Target, cytochrome c-551 from Pseudomonas aeruginosa: EDPEVLFKNKGCVACHAIDTKMVGPAYKDVAAKFAGQAGAEAELAQRIKNGSQGVWGPIPMPPNAVSDDEAQTLAKWVLSQK

Starting design, a 69-residue minibinder: PSFEENQDEAARGASSAREVRAFMRRNYAKLDRVRRAARRMGDPESEAFLREKMRELRRVRRRQLRRFQ

Backbone model:
């Protein structure tokens, strides 16, 4: 639904911020890395749902308890950060 | 902003002690999952980093709960 509500209620905020690296990368760094890449939204949604490792350093992102629609909403929102 | 400042800001939206506790349980559990994964990978530096963030989160929890005393 609202990506900012999902960001807080799904625990993404425990590890991420928009502008500053925390446990995980800042979302604007994620957006910059994927800028102009075809399929970035679908790939990021898959990583949000299933977890991700090795892309941003040794600390993994664990799988998140989100639906496909919630993952797509979050991915779109993350990729919109500048 | 620091990790601790970011968590304080995110928690300010909570309107009760119950909401603060729920927010903190979610975030603490998420960090603990990551810490356990770092331990399983044999990465003590990452595990120590996560332990420090979990300590910072406990400080945020205490501070935020005081809003409702």
């Amino acid at each position: 639904e609202d990506p900012e509500v999902l960001f807080k209620n799904k625990g993404c905020v425990a590890c991420h911020a928009i502008d500053t690296k925390m446990v995980g990368p800042a979302y604007k760094d994620v957006a910059a890395k994927f800028a102009g890449q075809a399929g970035a939204e679908a790939e990021l949604a898959q990583r949000i749902k299933n977890g991700s490792q090795g892309v941003w350093g040794p600390i993994p992102m664990p799988p998140n308890a989100v639906s496909d629609d919630e993952a797509q909403t979050l991915a779109k929102w993350v990729l919109s950060q500048k | 902003p620091s990790f601790e400042e970011n968590q304080d800001e995110a928690a300010r939206g909570a309107s009760s002690a119950r909401e603060v506790r729920a927010f903190m349980r979610r975030n603490y559990a998420k960090l603990d999952r990551v810490r356990r994964a770092a331990r399983r990978m044999g990465d003590p530096e990452s595990e120590a980093f996560l332990r420090e963030k979990m300590r910072e989160l406990r400080r945020v929890r205490r501070r935020q709960l005081r809003r409702f005393q």

The site spans helices and loops of the target. Binder helix 1 lies against target Met22 and the backbone of Val13. Helix 2 runs from target Asn9–Ala14 to the proline-rich loop at Pro60–Asn64, and helix 3 covers target Val23 and Ile59.

All structures and outcomes here are computed, not measured. Each step is made on, and compared with, the best design so far, called the reference.

## Step 1: P1F

Binder Pro1, which only grazes target Thr20 and Met22, becomes phenylalanine. The result is a large predicted loss. The binder can no longer be placed reliably on the target, so there are no contacts to explain why.

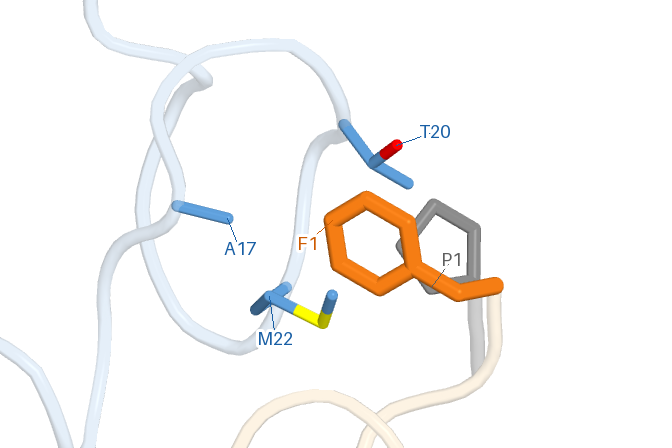
P1F near target Ala17, Thr20 and Met22, with the old side chain in gray, the new one in orange and target residues in blue. Only one of the repeated predictions is pictured each time, with dashes for its possible hydrogen bonds; the text counts only contacts that most of the models share.

## Step 2: F3Y, N6I, N27Y, L31D

Binder Phe3 and Asn6 rest on target Met22, and binder Asn27 and Leu31 on target Ala14. With all four replaced, predicted affinity is far lower. The modelled placement is unreliable. Burying an aspartate against target Ala14 could be costly, but no change is isolated.

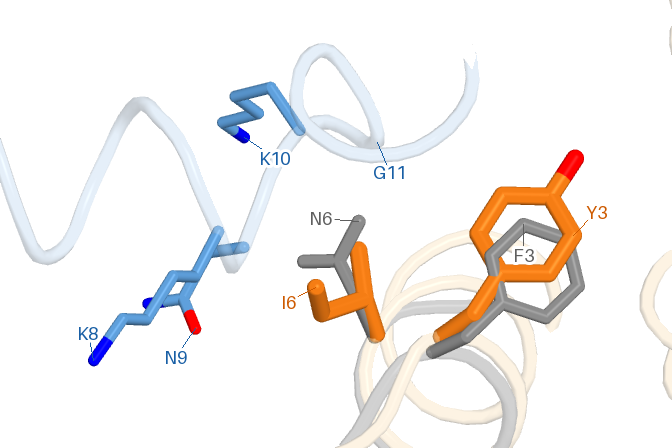
N6I and F3Y near target Lys8, Asn9, Lys10 and Gly11, with the old binder overlaid on the new pose.

## Step 3: N6H

Asn6, in binder helix 1, contacts target Met22. Histidine here is predicted to stabilize the complex greatly, and this design becomes the reference. His6 hydrogen-bonds to the backbone of target Val13 and His16 and lies against Val13, Ala17 and Met22. Its ring probably fills the space while presenting nitrogens to the backbone, outweighing the lost hydrogen bond from binder Arg26 to target Asn9.

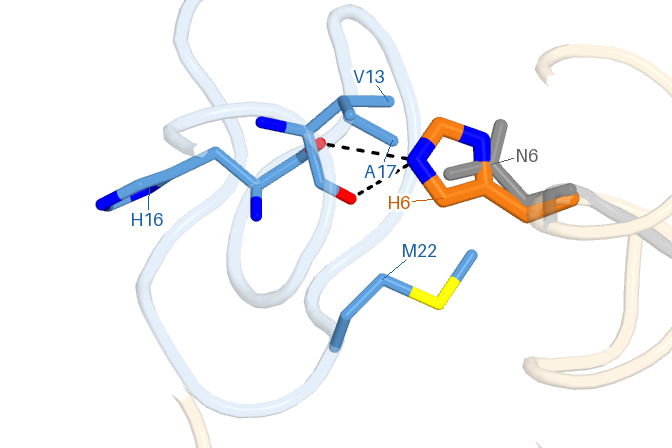
N6H among target Val13, His16, Ala17 and Met22.

## Step 4: S2T, N27L, S46L, K53R

Binder Asn27 touches target Ala14 and binder Ser46 touches target Ile59, while Ser2 and Lys53 only brush target Met22 and Val23, respectively. The set is predicted to be neutral and is not kept. Leu27 adds target Val13, and new hydrogen bonds form elsewhere, but binder Met41 leaves target Pro60, and binder Phe49 and Leu50 leave target Ile59. Gains and losses may cancel.

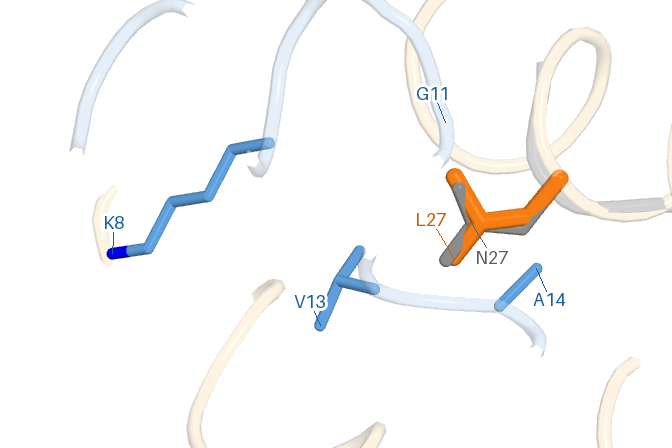
N27L beside target Lys8, Gly11, Val13 and Ala14.

## Step 5: P1R, S2T, N27L, A37M

Binder Asn27 sits on target Ala14. The others make only faint contact: Pro1 with target Thr20 and Met22, Ser2 with target Met22, and Ala37 with target Pro60. Predicted affinity is higher, and all four changes carry forward. Leu27 spans target Val13 and Ala14, Met37 covers target Pro60 and Pro62, and binder Gln7 gains a hydrogen bond to the target Ala14 backbone. Broader nonpolar contact is a plausible cause, though no single change can be credited.

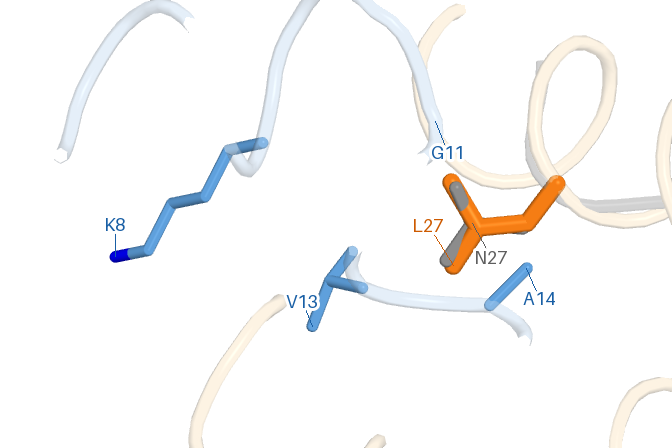
N27L with target Lys8, Gly11, Val13 and Ala14.

## Step 6: K53F

Lys53, in binder helix 3, scarcely reaches target Val23. Phenylalanine is predicted to be strongly deleterious. The ring does meet Val23, but binder Phe49 loses that contact, binder Phe3 leaves target Met22, and Gln7 loses its bond to target Ala14. The new ring may compete with Phe49 and shift the binder.

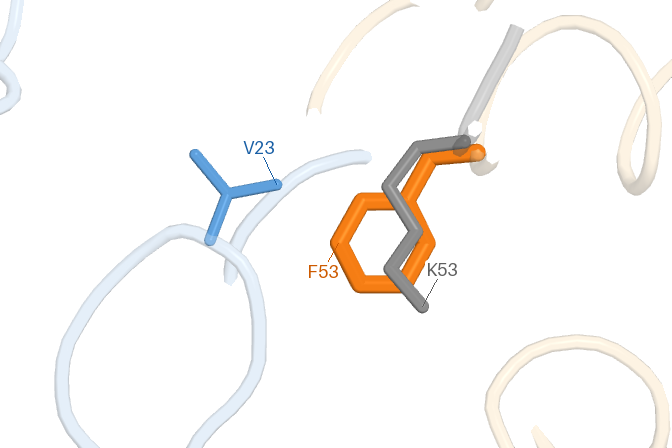
K53F next to target Val23.

## Step 7: H6R, M24A, L27P, M37A

Binder His6 bonds to the target backbone, Leu27 covers target Val13 and Ala14, and Met37 covers target Pro60 and Pro62; binder Met24 has no consistent contact. Together the changes give a large predicted loss. No dependable pose emerges. Proline may disrupt helix 2 and the histidine's bonds may be missed, but these effects cannot be separated.

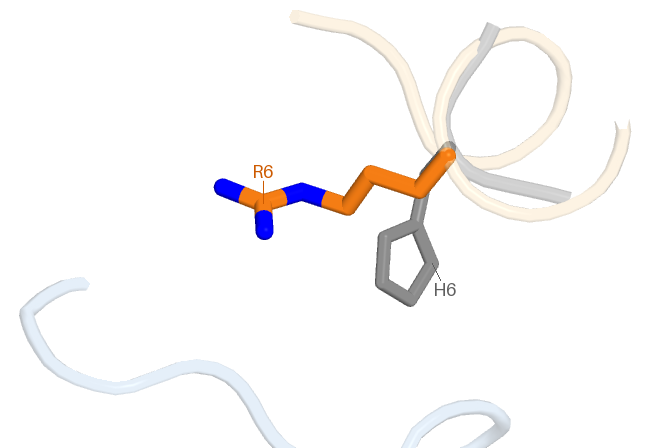
H6R, with the old binder overlaid on the new pose and no target residue close enough to draw.

## Step 8: K30W

Binder Lys30 hydrogen-bonds to target Asn64 and the Lys10 backbone, and lies along target Gly11 and Ala14. Tryptophan is predicted to destabilize the complex. It keeps the backbone bond and reaches target Pro62, but loses Ala14 and touches Asn64 without bonding to it. A slender, flexible donor seems to suit this partly polar spot better.

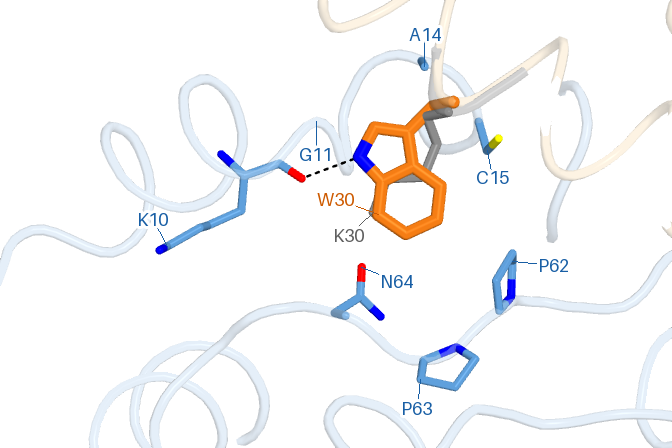
K30W among target Lys10, Gly11, Ala14, Cys15, Pro62, Pro63 and Asn64.

## Step 9: H6V

Valine replaces binder His6, which bonds to the backbone of target Val13 and His16. Predicted affinity is lower. Val6 still touches target Ala17 and Met22, but its side chain cannot hydrogen-bond, which likely explains the loss. A new salt bridge from binder Arg1 to target Asp19 does not appear to compensate.

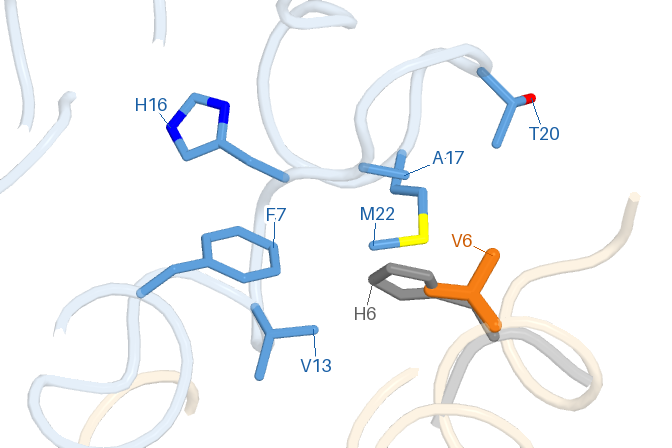
H6V among target Phe7, Val13, His16, Ala17, Thr20 and Met22.

## Step 10: R1H

Binder Arg1 makes only glancing contact with target Thr20 and Met22. The change to histidine is predicted to be deleterious. His1 is just as peripheral, so local contacts do not explain the result, although binder Gln7 loses its bond to target Ala14.

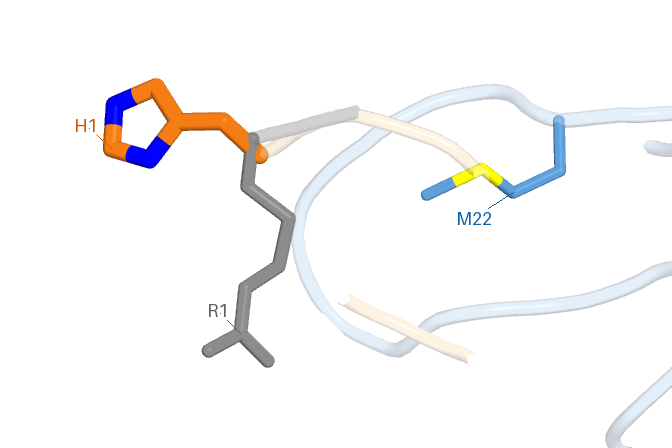
R1H near target Met22.

## Step 11: F3V, H6D, F49V, K53L

Binder Phe3 and His6 share target Met22, with His6 also bonding to the target backbone. Binder Phe49 covers target Val23 and Ile59, and Lys53 skims target Val23. Predicted affinity is much lower after these changes. The binder's position becomes uncertain. Removing ring side chains from both helix 1 and helix 3 may leave too little to hold it, but their separate roles are unresolved.

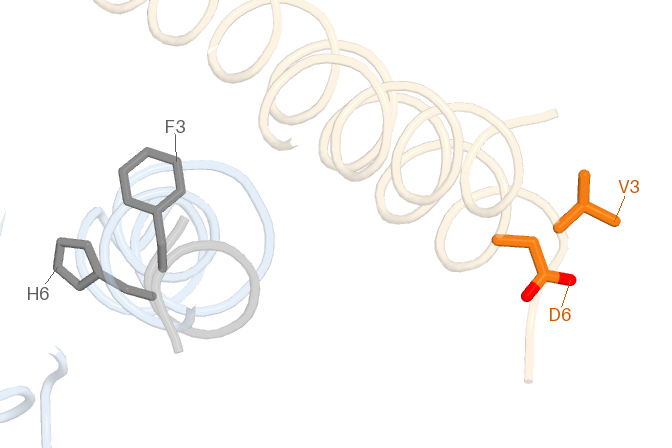
H6D and F3V, with the old binder overlaid on the new pose and no target residue within drawing range.

## Step 12: V34A

Val34, in binder helix 2, rests against target Pro62. Shortening it to alanine brings a large predicted loss. Ala34 still touches Pro62, but binder Arg33 loses its bond to the target Pro63 backbone, Ser46 leaves target Ile59, and Leu50 leaves target Val23. Valine may act as a spacer that seats helices 2 and 3.

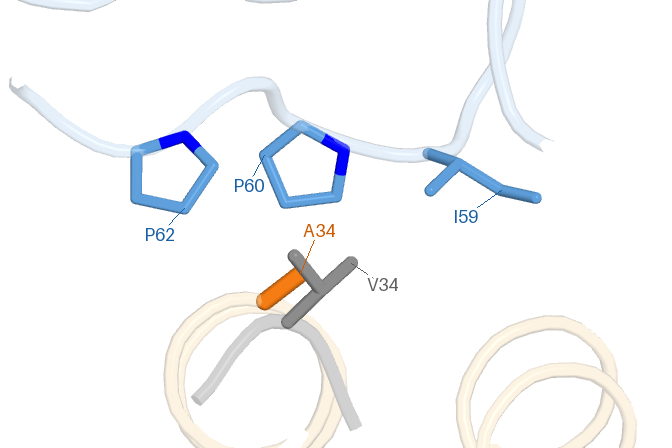
V34A beside target Ile59, Pro60 and Pro62.

## Step 13: M41N

Binder Met41, late in helix 2, leans on target Gln53 and Pro60. Asparagine is predicted to be slightly beneficial and joins the reference. Asn41 hardly reaches either residue, so contacts do not account for the small gain. A polar side chain may simply suit this edge of the interface.

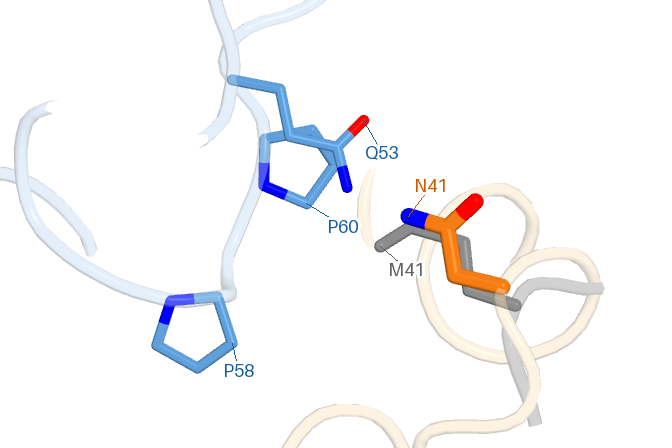
M41N near target Gln53, Pro58 and Pro60.

## Step 14: L31V

Binder Leu31 contacts target Ala14. Valine is predicted to be neutral, and Leu31 stays. Val31 nearly loses Ala14, and binder Phe23 and Leu50 lose target Val13 and Ile59, respectively. Binder Ala10 may offset this by touching target Val13 and forming a backbone hydrogen bond to target Lys8.

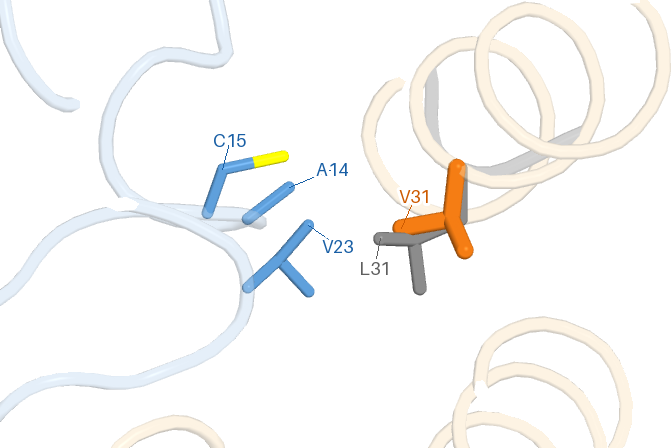
L31V beside target Ala14, Cys15 and Val23.

## Step 15: H6I

Isoleucine takes the place of binder His6, the partner of the target Val13 and His16 backbone. The outcome is a predicted loss. Ile6 touches target Ala17, Thr20 and Met22 but forms no hydrogen bonds, and binder Gln7 and Arg33 lose theirs to target Ala14 and Pro63. As with valine, nonpolar contact seems a poor substitute for histidine's polar ring.

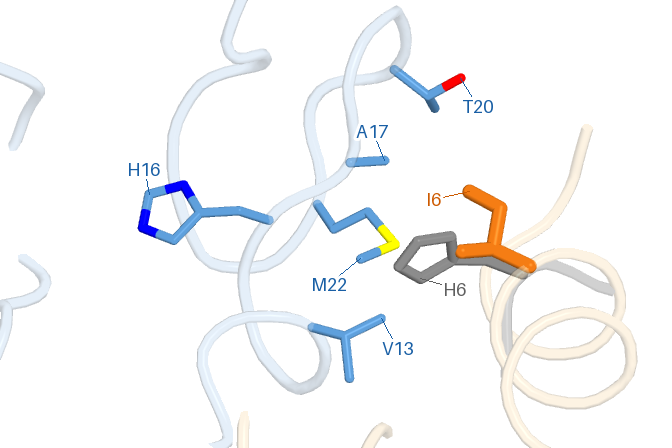
H6I among target Val13, His16, Ala17, Thr20 and Met22.

## Step 16: D43Y

Asp43, in a binder loop, just grazes target Pro58. With tyrosine, predicted affinity is lower. The ring settles on Pro58 and some contacts appear elsewhere, but binder Leu50 leaves target Ile59 and Gln7 loses its bond to target Ala14. Added bulk at the rim may pull the binder away from more useful contacts.

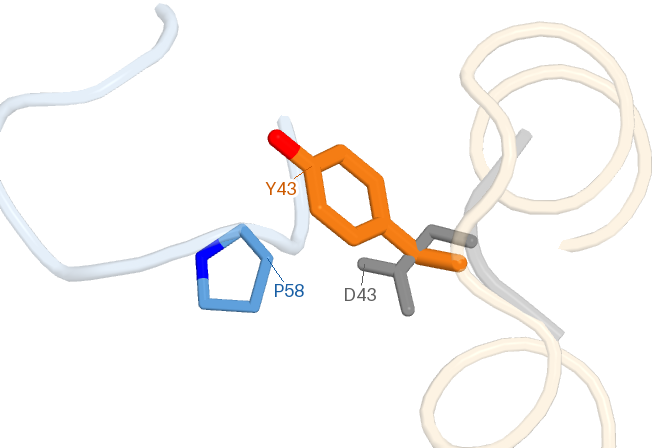
D43Y next to target Pro58.

## Step 17: V34M

Binder Val34, against target Pro62, is lengthened to methionine. This is predicted to destabilize the complex severely. Met34 also reaches target Cys15, but binder Lys30 and Leu31 lift off target Ala14, and Arg33 loses its bond to target Pro63. Taken with V34A, this suggests a space closely matched to valine's size and shape.

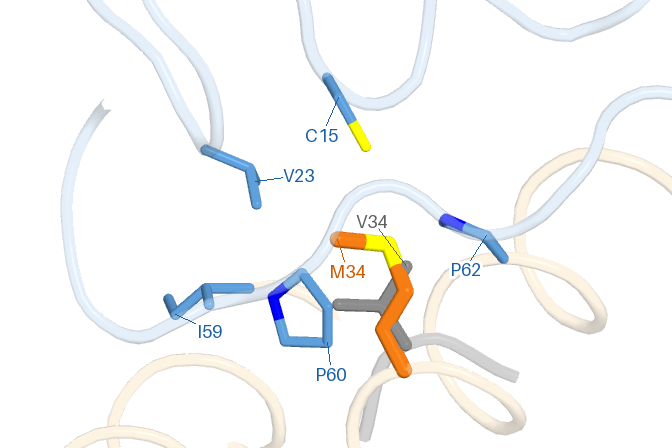
V34M among target Cys15, Val23, Ile59, Pro60 and Pro62.

## Step 18: L27I

Binder Leu27 spans target Val13 and Ala14. Its isomer isoleucine is predicted to be deleterious. Ile27 keeps only Ala14, probably because branching nearer the backbone leaves less bulk to reach Val13.

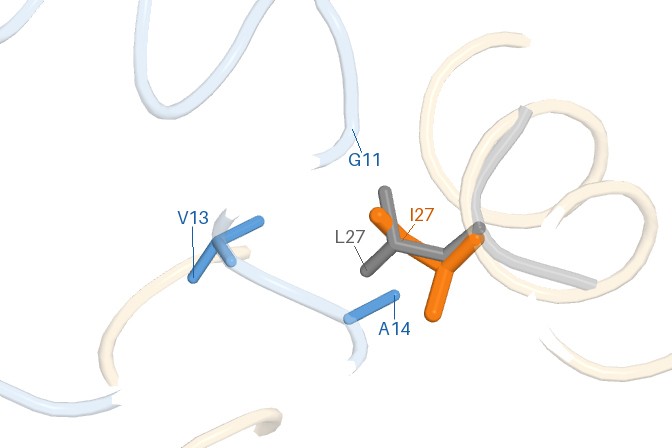
L27I beside target Gly11, Val13 and Ala14.

## Step 19: R33A, R39A, S46L, L50V

Binder Arg33 lies on target Pro62 and bonds to the Pro63 backbone, Ser46 touches target Ile59, and Leu50 covers target Val23 and Ile59; binder Arg39 has no lasting contact. The set gives a predicted loss. Ala33 keeps Pro62 but not the bond, Leu46 keeps Ile59, and Val50 disengages. Binder Lys30 and Phe49 also lose contacts. Shortening positions 33 and 50 is a plausible cause, though neither is tested alone.

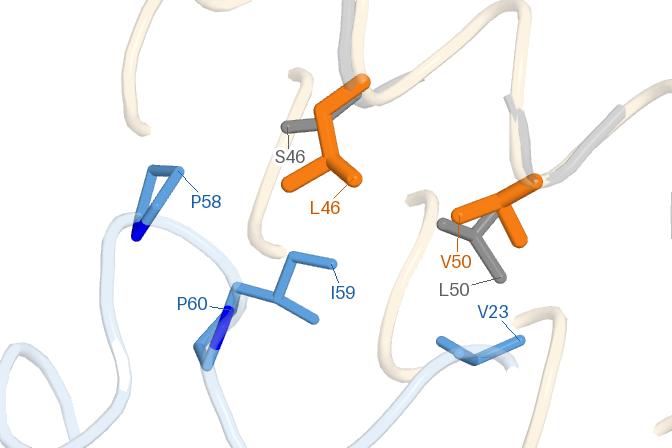
S46L and L50V near target Val23, Pro58, Ile59 and Pro60.

## The final design

The best design overall is the reference from step 13: RTFEEHQDEAARGASSAREVRAFMRRLYAKLDRVRRMARRNGDPESEAFLREKMRELRRVRRRQLRRFQ

It carries P1R, S2T, N6H, N27L, A37M and M41N. Its predicted affinity is far higher than that of the starting design, and its interface is modelled with confidence.

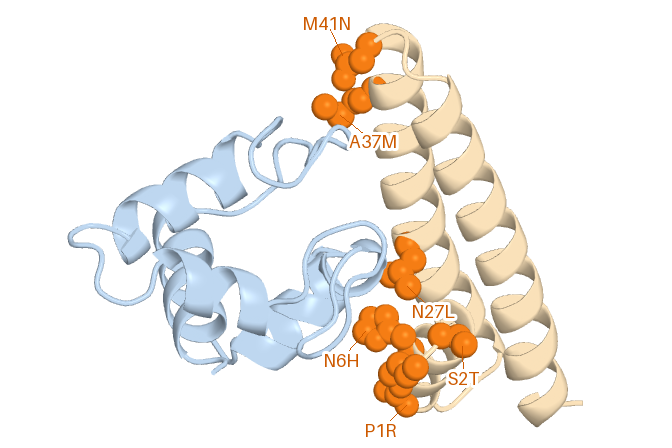
The final complex, with the target in pale blue, the binder in pale orange and side chains that differ from the start as orange spheres.

## What this target wants

The predictions favor a binder that hydrogen-bonds to exposed target backbone while fitting closely over the nonpolar residues beside it. The clearest case is binder His6, which does both and outperforms asparagine, valine and isoleucine. Binder Gln7, Lys30 and Arg33 supply further backbone bonds, with lysine preferred to tryptophan at 30.

Among nonpolar positions, the predictions favor valine at binder position 34, against target Pro62, and leucine over isoleucine at 27, across target Val13 and Ala14. Position 31 accepts leucine or valine, and 41 slightly prefers asparagine to methionine. Binder Phe3 on target Met22, Met37 on target Pro60 and Pro62, and Phe49 and Leu50 on target Val23 and Ile59 extend the modelled interface, though none is tested alone.

The predictions argue against alanine or methionine at binder position 34, purely aliphatic side chains at 6, and aromatic rings at the peripheral positions 1, 43 and 53. A new contact is often not worth the existing ones it displaces.